Reading the interface of a nanobody against a molybdopterin synthase sulfur carrier subunit

The target was the sulfur carrier subunit of molybdopterin synthase from Paenibacillus, or possibly one domain of it, and the binder was a nanobody (VHH).

Target sequence: MQLRIQLFAGLTEQIGASTIDVSITDRDTELTSAGLMRLLSQKYPQAASLLASSFVAVNQAYADQEQRIHEGDEIAVIPPVSGG

Starting nanobody: QVQLVESGGGVVQTGDSLMLSCTVSGHIFSDYIIGWFRQTPRKQREFVAAILWESGYPIYGNSVKGRFTVSRDNAKNMVYLRMNSLKPEDTAVYFCAVGLNPGYGVVPPDKYDYWGQGTQVTVSS

The predicted pose of the binder on its target:
């Protein structure tokens, strides 16, 4: 499964890109928003703290932790706003 | 400080469109999130939509996706909510709000630091 993920704010700085492509190769992947965030934290440990506080939007709709993710979904990971 | 004023509410018929405006006074930092919420007398505030100020990226609640559009005008410090195909269930007081430090999401109302006074939208059958 191939996913294209939009990144915003501090995540773009920490990860070094505004869009990333992620391949999910698990044989029996039932990927949720929470699962995606765990995979991203493993792949980008430099951003793990910020990712832990971030939320996911799927196809421009707010996604809770149990939201299922499918190939072709538009995915955005949005960190908390900085406090100035 | 940030202050918000909603306008554009009114009484409309089922199927009509209406556009709400939110004027934001003060400096809006690029990473602010501006949200729209609605409330009926017997219920908690319900998330409607949000927009990331810098990118213009919209986020919608599931009950309004496909019918409502959120947008912003950086030059005028305004956020808009265009509501199409209105239903009686959309009747509520609509609020705009700014999340300076929303923490862990855009949906919970307690993640928003500044709120407008609200504007009434009433959709007749």
């Amino acid at each position: 499964m191939q996913l294209r993920i939009q990144l915003f704010a501090g995540l773009t700085e920490q990860i070094g890109a505004s869009t990333i492509d992620v391949s999910i190769t698990d044989r029996d992947t039932e990927l949720t928003s929470a699962g995606l965030m765990r995979l991203l934290s493993q792949k980008y440990p430099q951003a793990a703290s910020l990712l832990a506080s971030s939320f996911v939007a799927v196809n421009q709709a707010y996604a809770d932790q149990e939201q299922r993710i499918h190939e072709g979904d538009e995915i955005a990971v949005i960190p908390p706003v900085s406090g100035g | 400080q940030v202050q918000l004023v909603e306008s554009g509410g009114g009484v409309v018929q089922t199927g009509d469109s209406l556009m709400l405006s939110c004027t934001v006074s003060g400096h809006i930092f690029s990473d602010y999130i501006i949200g729209w919420f609605r409330q009926t007398p017997r219920k908690q505030r319900e998330f409607v939509a949000a927009i990331l100020w810098e990118s213009g990226y919209p986020i919608y609640g599931n009950s309004v996706k496909g019918r409502f559009t959120v947008s912003r005008d950086n030059a005028k410090n305004m956020v808009y909510l265009r509501m199409n195909s209105l239903k009686p269930e959309d009747t509520a007081v609509y609020f705009c709000a700014v999340g300076l430090n929303p923490g862990y999401g855009v949906v919970p109302p307690d993640k928003y630091d500044y709120w407008g006074q609200g504007t009434q939208v009433t959709v007749s059958s």

Residues are numbered sequentially along each chain, not by an antibody scheme. All structures and outcomes here were computed, and none was measured in an experiment.

In the starting model, the nanobody's CDR2 lay across a largely hydrophobic face of the target. Binder Leu52, Ser55 and Tyr57 gathered around target Phe8, while binder Ile59 met target Phe55 and Tyr62. From the framework, binder Tyr60 formed backbone hydrogen bonds with target Gln60 and Tyr62, and binder Lys65 bonded to the backbone of target Asn59. CDR3 rested on target Ser53, Phe55 and Tyr62, and Asp31 of CDR1 reached target Val81 and Ser82. Each round edited the best design so far and was judged against it.

Round 1. Gly105→Asp changed a CDR3 residue that only grazed target Phe55. The edit was predicted to be tolerated, without gain, and was not kept. The aspartate lay against target Tyr62 and hydrogen-bonded to it. A polar group gives up water to make such a bond, which may explain why the new contact brought no benefit.

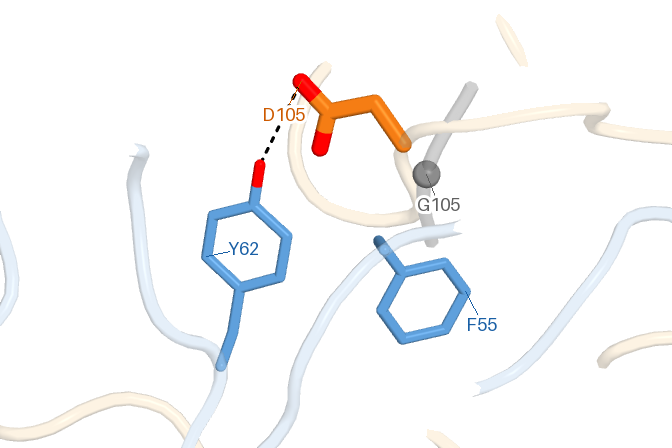
Gly105→Asp beside target Phe55 and Tyr62, with the old residue in gray, the new one in orange and the target's residues in blue. The close-ups each come from a single predicted structure, whose polar contacts are dashed; some don't hold up in repeat predictions, and the text doesn't count them.

Round 2. Gly105 having been retained, Tyr57→Glu replaced a CDR2 ring that lay against target Phe8, Gln60 and Ala76 and hydrogen-bonded to target Glu74. Predicted affinity was lower, and the edit was dropped. The variant could not be placed reliably, so its contacts are unknown. Plausibly, a carboxylate suited neither the hydrophobic patch nor the nearby acid.

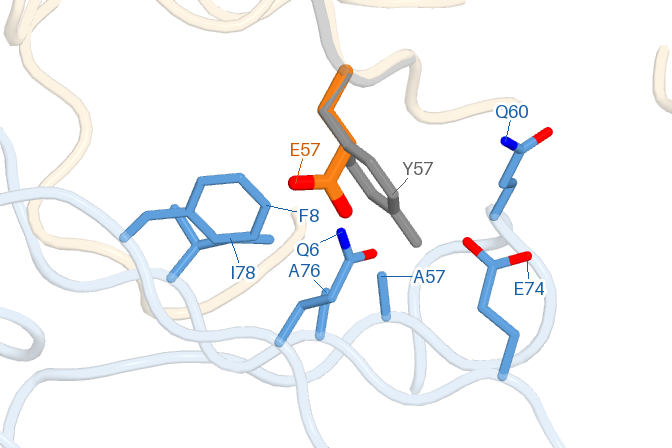
Tyr57→Glu, laid onto the earlier design's pose, near target Phe8, Gln60, Glu74 and Ala76.

Round 3. Tyr57→His put a different ring in place of the one contacting target Phe8, Gln60, Glu74 and Ala76. This was predicted to impair binding, so tyrosine stayed. Again the model gave no trustworthy arrangement. Histidine is aromatic, but it is smaller and more polar, and it may have covered the patch poorly.

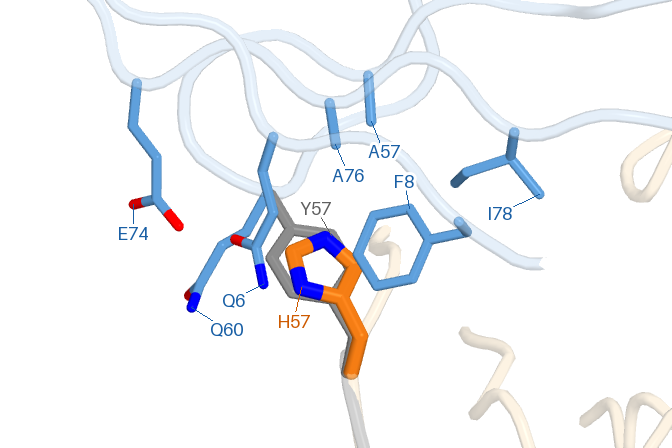
Tyr57→His with target Phe8, Gln60, Glu74 and Ala76.

Round 4. Tyr104→Ser removed a CDR3 ring that rested on target Ser53. Predicted affinity was about the same, and the starting design remained the best so far. The serine only brushed target Ser53, Ser54 and Phe55. That so large a side chain could go without cost suggested that it had contributed little.

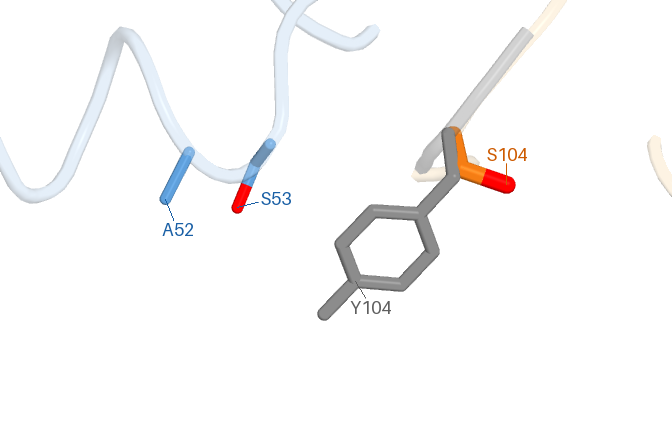
Tyr104→Ser beside target Ala52 and Ser53.

Round 5. Tyr57→Arg exchanged the ring that lay on target Phe8 and bonded to target Glu74 for a long, positively charged side chain. The variant was predicted to bind more weakly and was set aside. Its position on the target was uncertain. Arginine could in principle pair with Glu74, but this site seemed to value a nonpolar ring above charge of either sign.

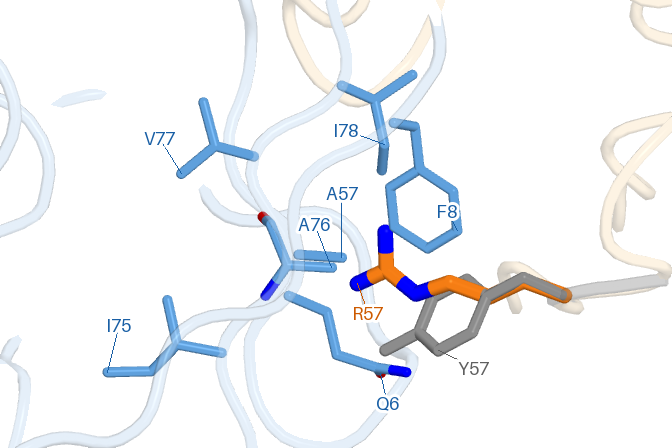
Tyr57→Arg, laid onto the earlier design's pose, near target Phe8, Ala76 and Ile78.

Round 6. Gly103→Met added a side chain where CDR3 had only skimmed target Ser53 and Pro80. Predicted binding was essentially unchanged, and the edit was not adopted. Methionine settled against target Pro80, and binder Lys65 gained contact with target Gln60. The added hydrophobic contact may simply have offset the loss of glycine's backbone freedom.

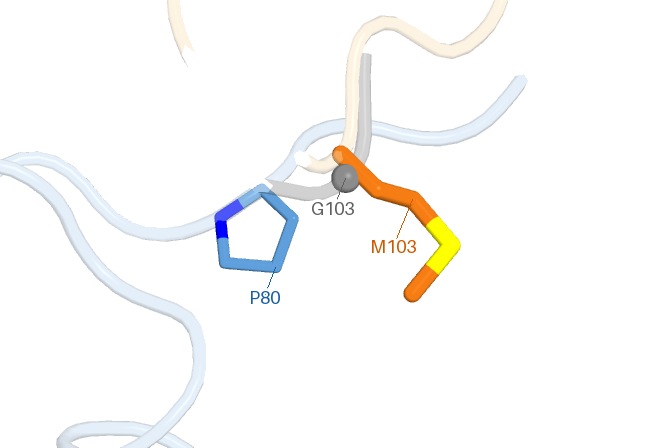
Gly103→Met beside target Pro80.

Round 7. Val106→Leu lengthened a CDR3 side chain that sat on target Phe55. The edit was predicted to be advantageous, and the variant became the best design so far. Leucine sat on the same ring. Since the partner did not change, the likely reason was fit: an extra carbon and a more distant branch may have let it cover the aromatic surface better.

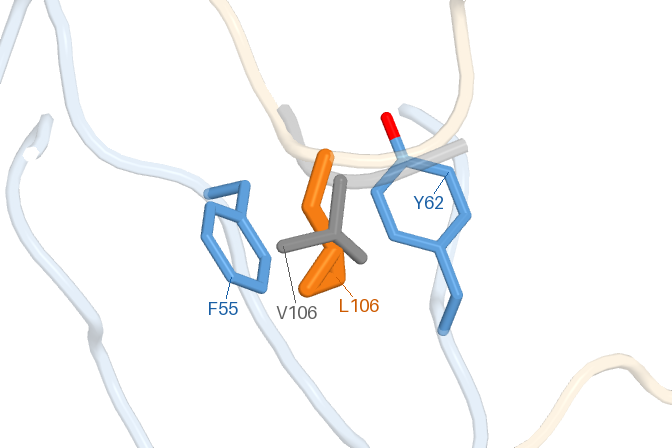
Val106→Leu with target Phe55 and Tyr62.

Round 8. On the design carrying Leu106, Leu100→Met altered a CDR3 residue in faint contact with target Val81, Ser82 and Gly83. It was predicted to diminish binding and was discarded. Methionine made similarly faint contact with Val81 and Gly83. So small a difference did not explain the result, although the branched leucine might have helped support the loop.

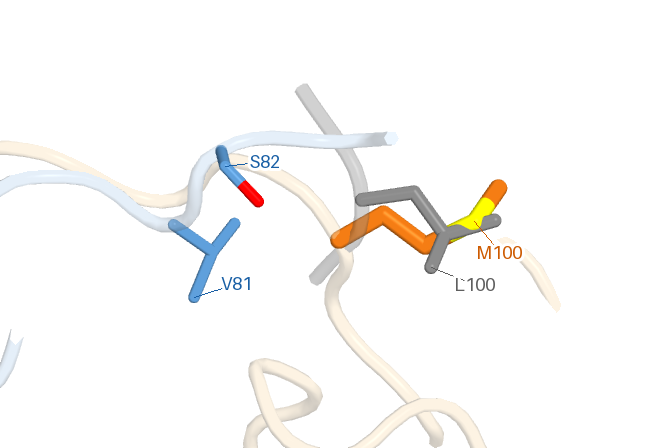
Leu100→Met near target Val81 and Ser82.

Round 9. Pro58→Asn replaced the CDR2 proline that leaned on target Gln60. Predicted affinity was far lower, and proline was retained. No dependable model of the complex emerged. Proline restricts the backbone, and this one lay between the binder's Tyr57 and Ile59, so its loss may have loosened a whole stretch of the binding surface.

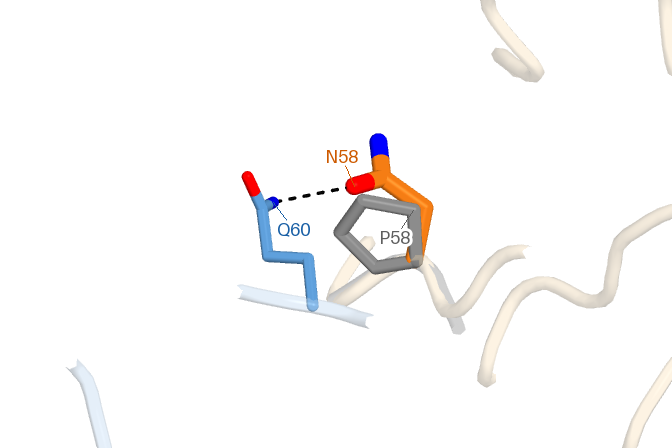
Pro58→Asn beside target Gln60.

Round 10. Pro108→Asp changed a CDR3 residue with no consistent contact with the target. The variant was predicted to bind more tightly and was carried forward, with Leu106, as the best design so far. The aspartate also lacked a regular partner on the target. Elsewhere, binder Tyr57 traded target Gln60 for Ile78, and binder Asp31 lost its hydrogen bonds to target Ser82. The effect was presumably indirect, perhaps through the shape of CDR3, but the contacts did not establish a cause.

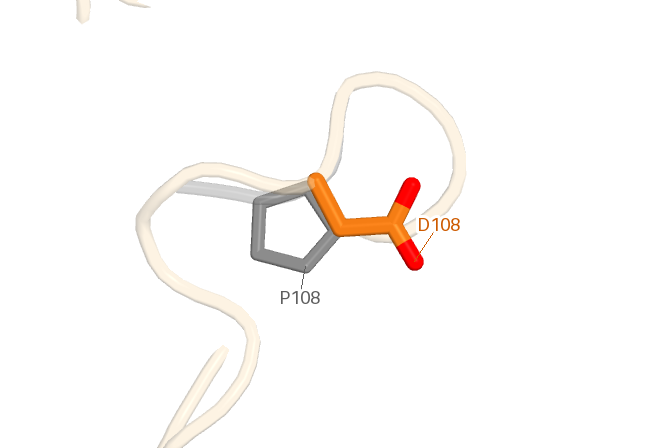
Pro108→Asp, with no target residue close enough to be drawn.

Round 11. Tyr104→Phe removed the hydroxyl from a residue that now rested on target Ser53 and used its backbone to hydrogen-bond with target Ser53 and Tyr62. The edit was predicted to be neutral and was not kept. Phenylalanine preserved all these contacts, as was reasonable for bonds made by the main chain. The hydroxyl appeared dispensable.

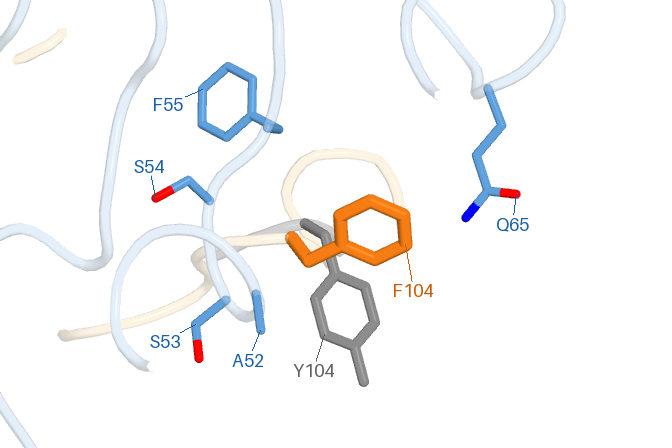
Tyr104→Phe with target Ser53, Ser54 and Phe55.

Round 12. Tyr57→Phe made the same substitution in CDR2, where the tyrosine now lay against target Phe8, Ala76 and Ile78 and bonded to target Glu74. Predicted affinity held steady, and the best design so far kept its tyrosine. Phenylalanine maintained the hydrophobic contacts but could not bond to Glu74. The ring, rather than the hydrogen bond, therefore seemed to be what mattered.

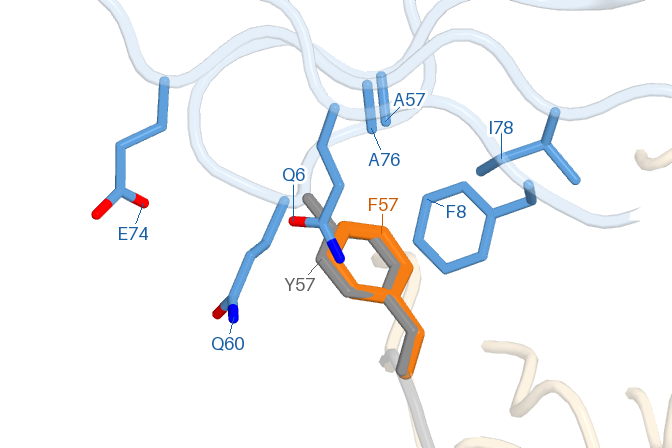
Tyr57→Phe with target Phe8, Glu74, Ala76 and Ile78.

Round 13. Tyr57→Leu substituted an aliphatic side chain for the ring covering target Phe8, Ala76 and Ile78. The change was predicted to be damaging and went no further. Leucine reached Phe8 and Ile78 but not Ala76 or Glu74. Binder Leu52 and Ser55 also came away from target Phe8, and binder Pro58 from target Gln60. Hydrophobicity alone was apparently insufficient, and a broad, flat ring may have seated the neighboring residues too.

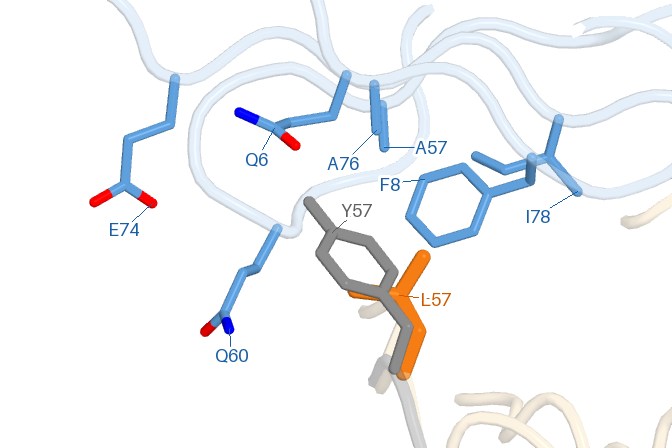
Tyr57→Leu with target Phe8, Ala76 and Ile78.

Round 14. Gly103→Gln introduced a polar side chain where glycine lightly touched target Ser53, Phe55 and Pro80. Predicted affinity fell, so glycine stayed. Glutamine only grazed Pro80. Binder Lys65 gained contact with target Ala61, but the backbone of binder Tyr104 lost its bond to target Tyr62. The side chain may have shifted the loop without the compensating contact that methionine had made in an earlier design.

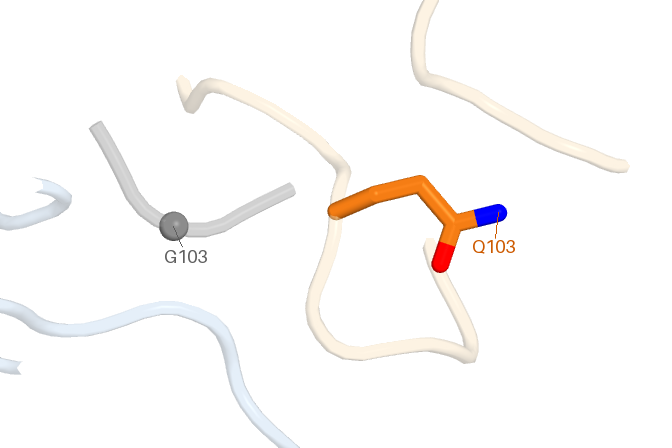
Gly103→Gln, with the old binder laid onto the new pose and no target residue close enough to be drawn.

Round 15. Val107→Met lengthened a CDR3 residue that lay against target Tyr62. This was predicted to impair binding and was not taken up. Methionine still met Tyr62, and binder Ile59 gained contact with target Ala61, so the contacts offered no clear explanation. One possibility was that compact valine held the loop more firmly than a flexible chain could.

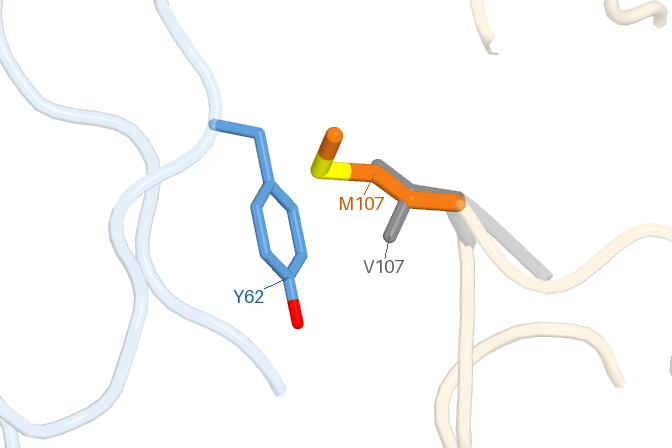
Val107→Met beside target Tyr62.

Round 16. Gly103→Asn placed a shorter amide at the position skimming target Ser53, Phe55 and Pro80. The variant was predicted to bind more weakly and was dropped. As with glutamine, contact with Pro80 was slight, binder Lys65 met target Ala61, and binder Tyr104 lost its backbone bond to target Tyr62. Binder Asp31 also left target Val81. Both amides thus seemed to disturb the loop while offering little in return.

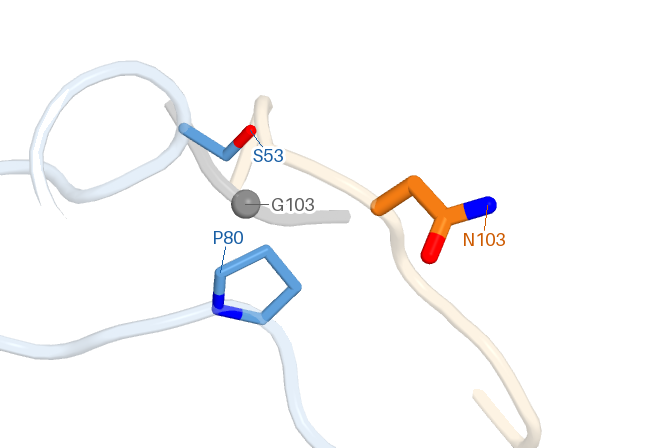
Gly103→Asn near target Ser53 and Pro80.

Round 17. Tyr104→Pro replaced the residue that rested on target Ser53 and made backbone bonds to target Ser53 and Tyr62. The edit was predicted to boost binding and was kept. Proline, which has no backbone NH, lost the bond to Ser53, but it kept the one to Tyr62 and nestled against target Ser53, Ser54 and Phe55. Binder Tyr57 regained target Gln60, binder Asn62 bonded to the backbone of target Tyr62, and binder Lys65 met target Ala61, while binder Ser55 left target Phe8. Since serine and phenylalanine had made no difference here, proline's rigidity and close fit were the likely advantages.

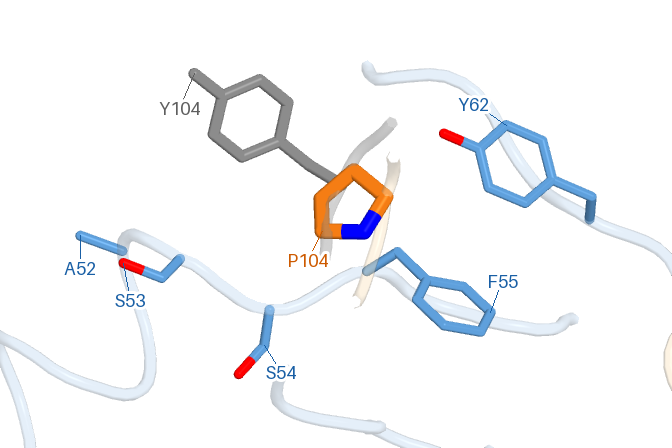
Tyr104→Pro with target Ser53, Ser54, Phe55 and Tyr62.

The best design overall carried Val106→Leu + Pro108→Asp + Tyr104→Pro, all in CDR3. Its predicted affinity was far higher than that of the starting design, although its interface was modelled with only moderate confidence.

Final nanobody: QVQLVESGGGVVQTGDSLMLSCTVSGHIFSDYIIGWFRQTPRKQREFVAAILWESGYPIYGNSVKGRFTVSRDNAKNMVYLRMNSLKPEDTAVYFCAVGLNPGPGLVDPDKYDYWGQGTQVTVSS

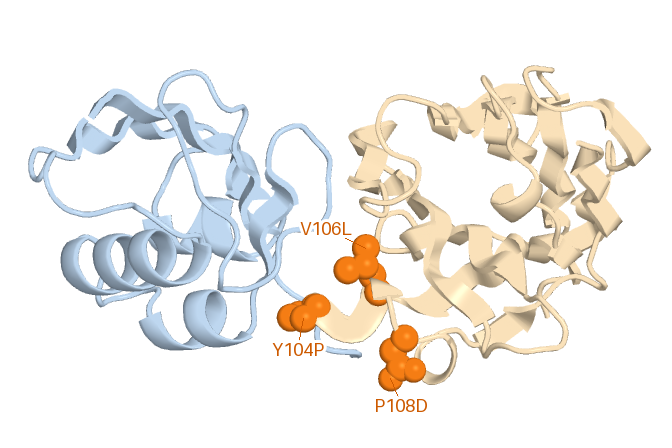
The final complex, with the target in pale blue, the binder in pale orange and the side chains that differ from the start as orange spheres.

For this target, the predictions favored covering two neighboring hydrophobic patches. Target Phe8, Ala76 and Ile78 called for tyrosine or phenylalanine at binder position 57, with Leu52 alongside and Pro58 next in the chain. Target Phe55 and Tyr62 were covered by binder Ile59 and by CDR3, where the predictions preferred proline at 104, leucine over valine at 106 and valine over methionine at 107. Away from the contact surface, aspartate was favored over proline at binder position 108, for reasons that remained unclear.

Hydrogen bonds to the target's backbone framed these patches in the final model. Binder Tyr60, Asn62 and Lys65 engaged the stretch from target Asn59 to Tyr62, and binder Asn101 engaged target Pro79 and Val81, though none of these binder positions was varied.

The predictions argued most strongly against replacing binder Pro58 with asparagine. They also disfavored charged residues, histidine or leucine at binder position 57, amide side chains at 103 and methionine at 100. Overall they favored close nonpolar fit and well-placed prolines, whereas adding or removing a side-chain hydrogen bond at 105 or 57 made little difference.